Biochemist: The target is ribosome hibernation promoting factor from Planctomycetota: MQVTVKGRHIGVNEELKRYCTEKASRLPRLYDRIRSVEVILDGREGLHTAEMLVHSDGSQPFVASEEHADAFAAVDLLMDKIEQQLRRHKERHRNRKHPPMDSGSGTAP

The starting nanobody is: QLQLVESGGGLVQAGGSMRLSCAASRNIIIFYVGWHRQAPGKQRELVAKIYSGGTRYADSVKGRFTISRDNTKNTVYLQMNSLKVEDTAVYYCAAREIMRTEEYWGQGTQVTVSS

Predicted structure:
Amino acid sequence: MQVTVKGRHIGVNEELKRYCTEKASRLPRLYDRIRSVEVILDGREGLHTAEMLVHSDGSQPFVASEEHADAFAAVDLLMDKIEQQLRRHKERHRNRKHPPMDSGSGTAP
Amino acid sequence: QLQLVESGGGLVQAGGSMRLSCAASRNIIIFYVGWHRQAPGKQRELVAKIYSGGTRYADSVKGRFTISRDNTKNTVYLQMNSLKVEDTAVYYCAAREIMRTEEYWGQGTQVTVSS
Repeated sequence: MQVTVKGRHIGVNEELKRYCTEKASRLPRLYDRIRSVEVILDGREGLHTAEMLVHSDGSQPFVASEEHADAFAAVDLLMDKIEQQLRRHKERHRNRKHPPMDSGSGTAP
Repeated sequence: QLQLVESGGGLVQAGGSMRLSCAASRNIIIFYVGWHRQAPGKQRELVAKIYSGGTRYADSVKGRFTISRDNTKNTVYLQMNSLKVEDTAVYYCAAREIMRTEEYWGQGTQVTVSS
């Protein structure tokens, strides 16, 4: 599994990048078909953002973003959203015959 | 390359409802997609945006407008309820791929709210 964590600006905290990398590296324990994880971290004027894109075998990618005044909290919330999507994906695979919920409705589960 | 085509605009009476559609030329799963509007003589403003994990609305439209997405049709919708004359504008669909900075814009659709 390939993990890439980058800052959008030069001054993005290296400790934050390492924290994010460590958390992202644990995602295969939840879903072992993950092939790559990409994260972009950004922070300006007391607002921090994190964007994550997760590619896996045979399924559409998982996407999440978060904003928070605290950069580490933004990463934690981002990870929570991705983990929730992975769990829902596994549940939908067990119930493949059900019509899927429209994940594009603009509300996170 | 991503092409966006808006539809659904037109004339509606105040208090009425209207649904805009933004059809994308390809899959939009990894895109932020939003609606912006520009009234004559005004700056273009964000109306609503749909992104991973949620939606965002301008304060002036909260509770009246709903953005949604159908990934199987590569289409984003804006449901506009309780329309006001001040909602009159050209509405543009815009998209940005996550992890990138390039924006793609539609040509716009006119919404006119009459009293």

Structural biologist: The structures and binding changes we discuss are all computed predictions, not measurements.

Biochemist: Numbering sequentially along each chain, what does Y32R in the binder's CDR1 do?

Structural biologist: It is predicted to boost binding, and becomes the template, the design we build on. Tyrosine hydrogen-bonds to target E51; arginine instead hydrogen-bonds to S65 and forms a salt bridge with E67. The pose shifts, adding hydrogen bonds from CDR2 to the target backbone at S65. A positive charge probably suits this acidic surface.

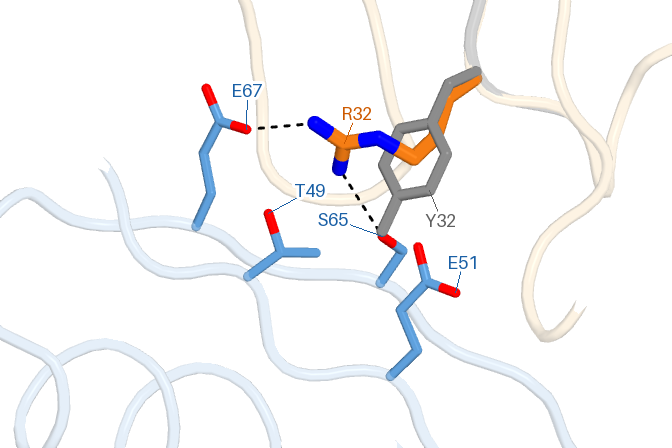
Y32R, with the old side chain gray, the new one orange, and target E51, S65 and E67 blue. Dashes in these pictures mark polar contacts in a single prediction; the text follows the consensus of the predictions, so the two can differ.

Biochemist: What about R32N with R96N and I98Y in CDR3?

Structural biologist: That mutant is expected to be a far weaker binder. It has no reliable pose, so I can only infer why: it removes the arginines paired with target E67 and E51, and puts a bulky ring where isoleucine fits against V63 and A64.

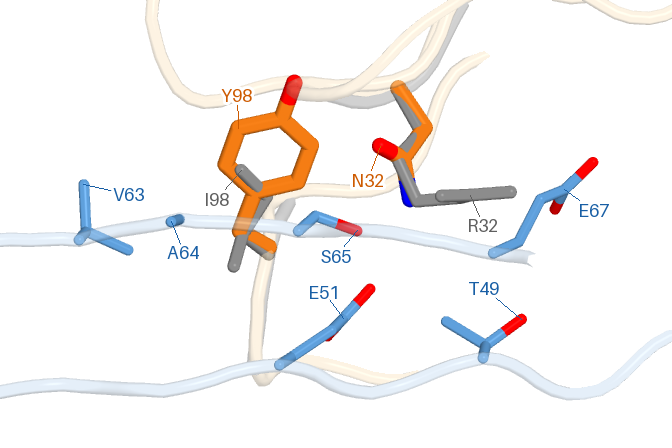
I98Y and R32N near target E51, V63, S65 and E67.

Biochemist: And R32I, R56K and R96E?

Structural biologist: Together they are predicted to diminish binding sharply. The new contacts are uncertain, but isoleucine cannot keep the salt bridge to target E67, and glutamate at binder position 96 might repel target E51, the former arginine's partner.

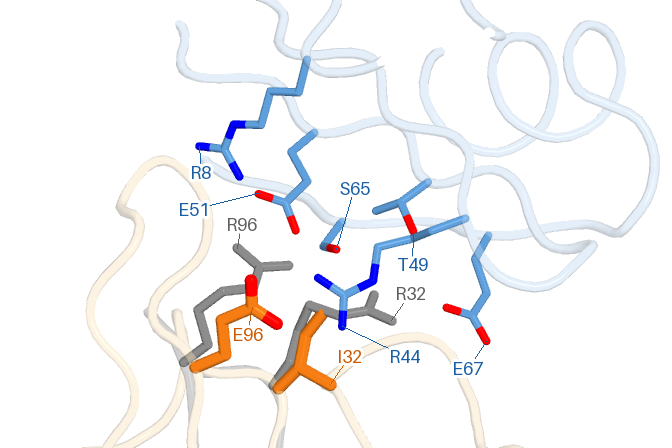
R32I and R96E near target R8, E51, S65 and E67.

Biochemist: How does I98F with R100S fare?

Structural biologist: It is predicted to bind much more weakly, with no dependable pose. Binder I98 lies against target E51 and V63 through S65, where phenylalanine may be too large. But binder R100, which makes a backbone hydrogen bond with target R8, changes too.

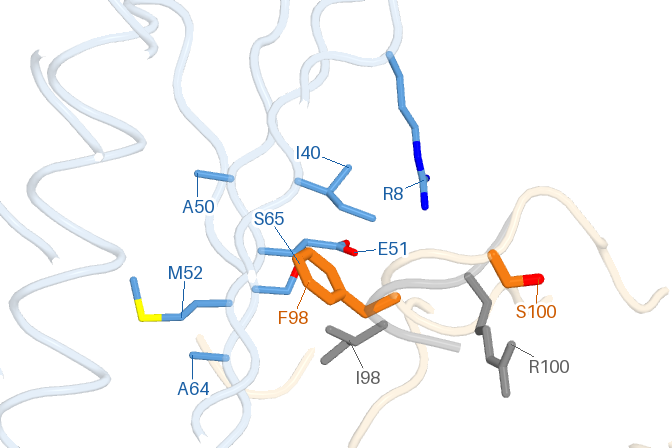
I98F and R100S with target R8, E51, A64 and S65.

Biochemist: Suppose we combine R32K, Y51I and T101Q.

Structural biologist: This is expected to be a stronger binder, and becomes the template. In a shifted pose, lysine pairs with target E51 instead of E67 and keeps the S65 hydrogen bond. Isoleucine, in CDR2, contacts target V63 and S65 in place of tyrosine's E66 and E67. The longer glutamine settles against target R8, which threonine only grazes. No single substitution can take the credit.

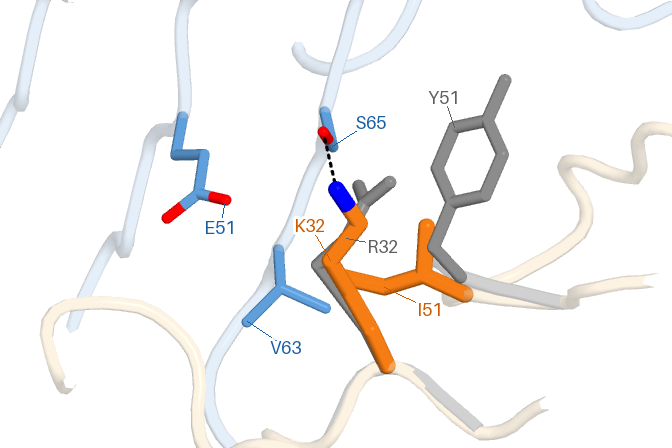
R32K and Y51I beside target E51, V63 and S65.

Biochemist: What happens with G53R, Y57W and R100S?

Structural biologist: They are predicted to diminish binding greatly. The original residues make little or no contact and the mutant cannot be placed reliably, so the contacts don't explain it.

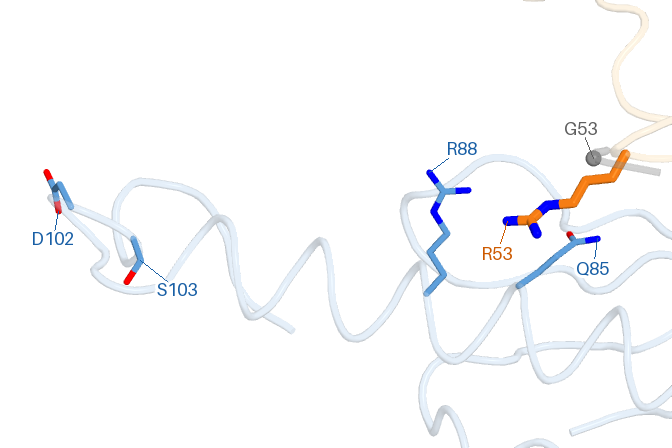
G53R with target Q85, R88, D102 and S103.

Biochemist: And I30K, S52T and R100E?

Structural biologist: The mutant is expected to be a much weaker binder. Lysine keeps isoleucine's contact with target P61 but loses V63. Threonine gives up serine's hydrogen bonds to target Q85 and the V63 backbone, while binder position 100 still only skims target R8. The lost packing and hydrogen bonds may both matter.

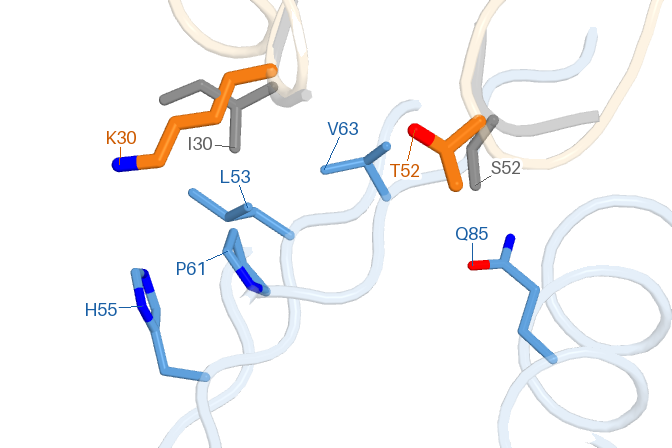
I30K and S52T near target P61, V63 and Q85.

Biochemist: What does I30N do alone?

Structural biologist: It is predicted to diminish binding substantially. Asparagine touches target V63 but loses P61, and CDR3 loses contacts with target L53 and R8. In this template's pose, the nonpolar patch at P61 and V63 seems to prefer isoleucine.

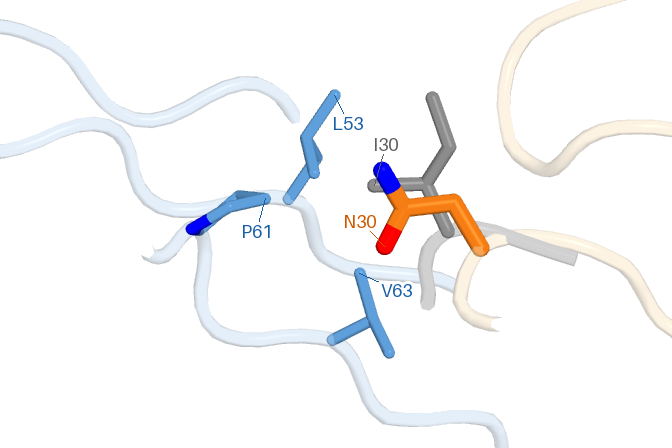
I30N beside target L53, P61 and V63.

Biochemist: What of S52F with M99H?

Structural biologist: That mutant is predicted to bind far more weakly, and its pose is unresolved. Binder M99 nestles among target E38, I40, E51, M52 and L53, where a rigid histidine may fit poorly. Phenylalanine also lacks serine's hydrogen-bonding hydroxyl.

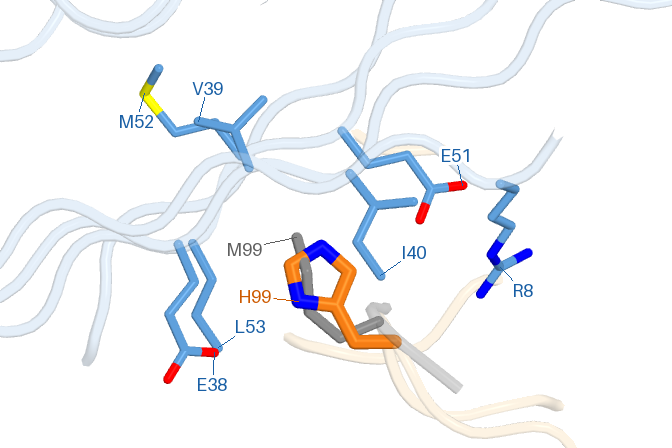
M99H among target E38, I40, E51, M52 and L53.

Biochemist: How about R56Y in CDR2?

Structural biologist: Predicted binding is about the same, so the template stays. Arginine's salt bridge to target E67 disappears and tyrosine finds no lasting partner, suggesting that this particular bridge contributes little.

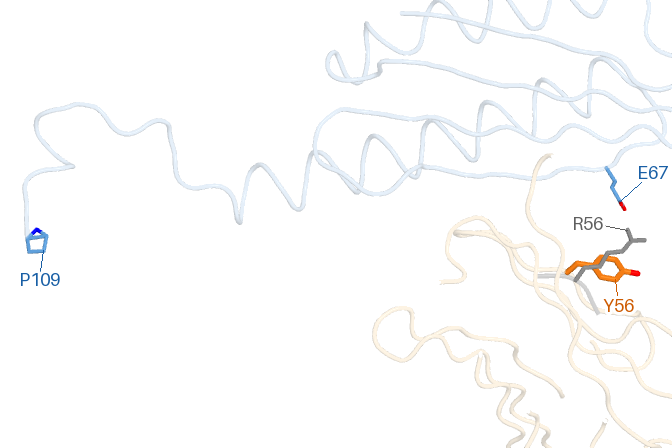
R56Y with target E67 and P109.

Biochemist: And R56N with Y57D?

Structural biologist: Binding is expected to be essentially unchanged, and neither is kept. The pose shifts and the same bridge goes. Unlike tyrosine, aspartate pairs with target K81, but it also sits near E66, so attraction and repulsion may cancel.

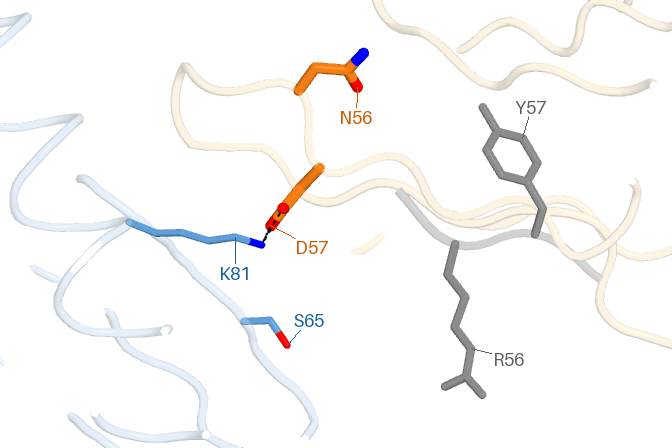
Y57D and R56N with target S65 and K81.

Biochemist: What do I30Y, G53K and G54F do?

Structural biologist: They are predicted to diminish binding. Phenylalanine gains contacts with target K81 and Q85, but lysine finds no steady partner, tyrosine loses target V63, and binder I98 leaves target L53. Those losses apparently outweigh the gain.

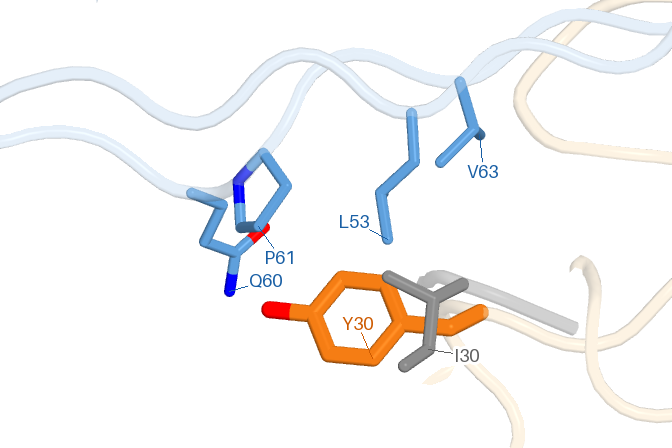
I30Y near target L53, Q60, P61 and V63.

Biochemist: And I30N together with K32R?

Structural biologist: This mutant is predicted to bind more tightly, and becomes the template. Arginine bridges to target E67 in place of lysine's E51, and asparagine keeps only target V63. The pose shifts, and binder S52 forms a backbone-to-backbone hydrogen bond with target S65. Since I30N alone is unfavorable, its effect seems to depend on the pose that arginine supports.

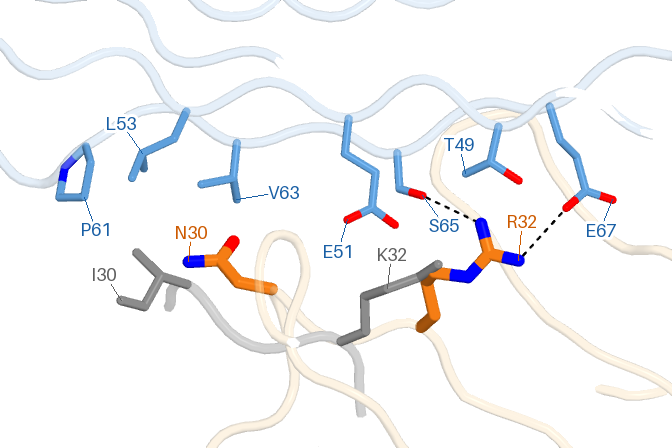
K32R and I30N with target E51, V63, S65 and E67.

Biochemist: How do I51F, M99G and Q101T fare?

Structural biologist: The result is expected to be a far weaker binder. Phenylalanine keeps isoleucine's contacts with target E66 and E67, but threonine hardly reaches target R8. Glycine retains the backbone hydrogen bond to target E51 while losing all of methionine's packing, plausibly a major cost.

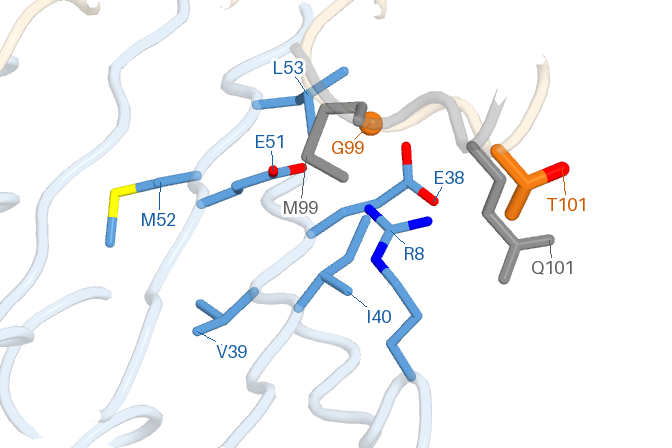
M99G and Q101T near target R8, I40, E51 and L53.

Biochemist: What about I51L with M99D?

Structural biologist: They are predicted to diminish binding severely. No trustworthy pose emerges, but aspartate would replace methionine's nonpolar chain with a negative charge near target E38 and E51, probably a poor match.

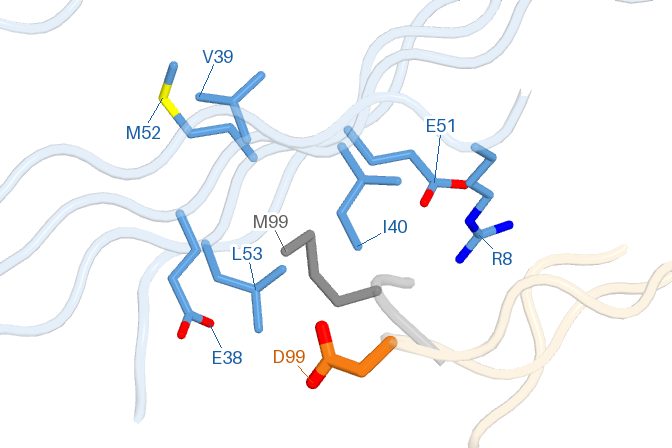
M99D among target E38, I40, E51 and L53.

Biochemist: And K49N, S52L and I98R?

Structural biologist: This mutant is predicted to bind much more weakly, with its placement uncertain. It removes the lysine paired with target E67 and the serine hydroxyl bonded to the S65 backbone, and arginine may crowd isoleucine's site by target V63.

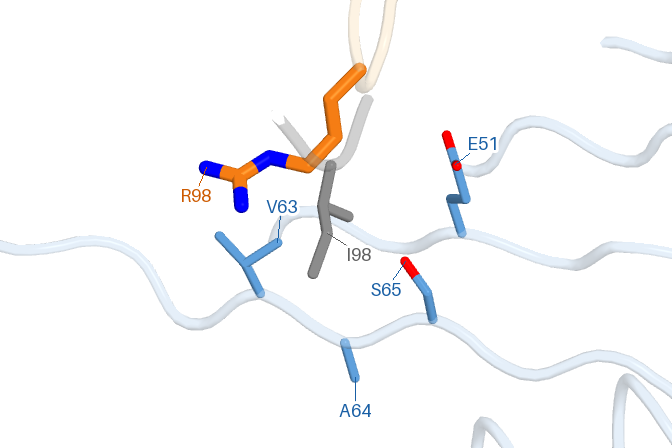
I98R beside target E51, V63, A64 and S65.

Biochemist: What follows from N30L and I51Y?

Structural biologist: A much weaker binder is expected. Leucine loses asparagine's contact with target V63. Tyrosine still lies against target E66 and E67, but neighboring binder S52 loses its packing and backbone pairing, perhaps because the ring displaces CDR2.

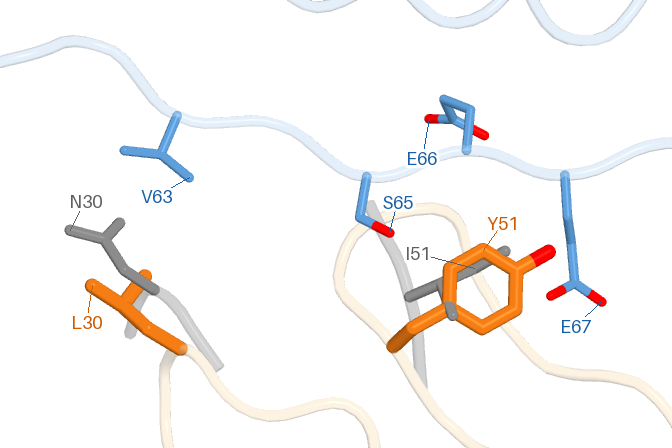
I51Y and N30L with target V63, S65, E66 and E67.

Biochemist: How about N30H with K49N?

Structural biologist: The pair is predicted to diminish binding greatly. Histidine only brushes target V63, and losing the lysine removes a salt bridge to target E67. The pose shifts, with binder I51 leaving E67 too. Either substitution could be responsible.

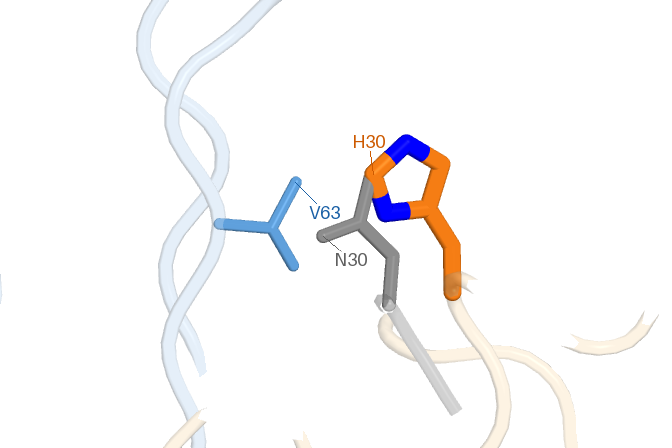
N30H beside target V63.

Biochemist: And I51Y with R56K?

Structural biologist: It is predicted to bind more weakly. Lysine gains a salt bridge to target E67, but tyrosine contacts S65 instead of E66 and E67, and binder S52 and G53 lose backbone hydrogen bonds. Those bonds may matter more than the added bridge.

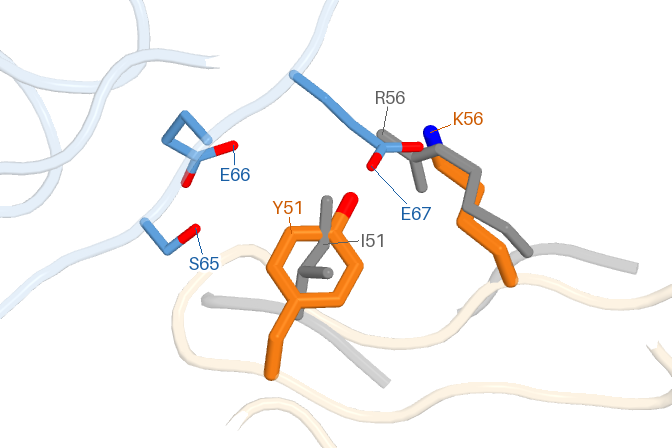
I51Y and R56K near target S65, E66 and E67.

Biochemist: Which design is best overall?

Structural biologist: The one carrying I30N, Y32R, Y51I and T101Q. It is predicted to bind far more tightly than the start, with moderate confidence in its interface. Its sequence is: QLQLVESGGGLVQAGGSMRLSCAASRNIINFRVGWHRQAPGKQRELVAKIISGGTRYADSVKGRFTISRDNTKNTVYLQMNSLKVEDTAVYYCAAREIMRQEEYWGQGTQVTVSS

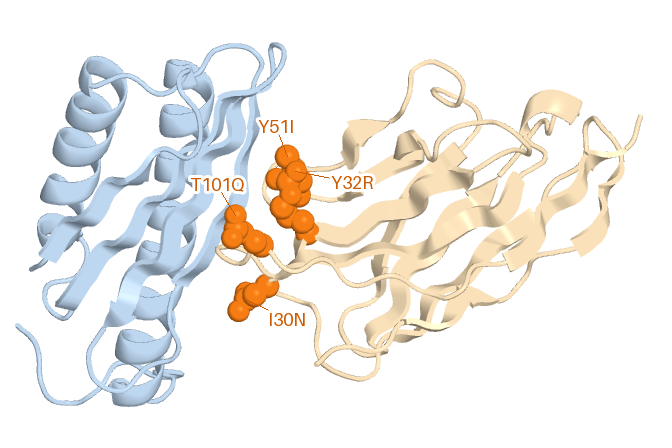
The final complex, target pale blue and binder pale orange, with the substituted side chains as orange spheres.

Biochemist: So what does this target want from a binder?

Structural biologist: The predictions favor positive side chains facing its acidic strands: binder R32 and K49 at target E67, and binder R96 at target E51. They favor nonaromatic, hydrophobic I98 and M99 in CDR3, and a small S52 beside I51 in CDR2, allowing backbone pairing with target S65. Binder Q101 reaches target R8, while binder N30, on target V63, is favored only alongside R32. Binder position 56 is tolerant.

They disfavor removing those positive charges, putting rings or charges at binder positions 98 and 99, and enlarging position 52, though these lessons come from combined substitutions.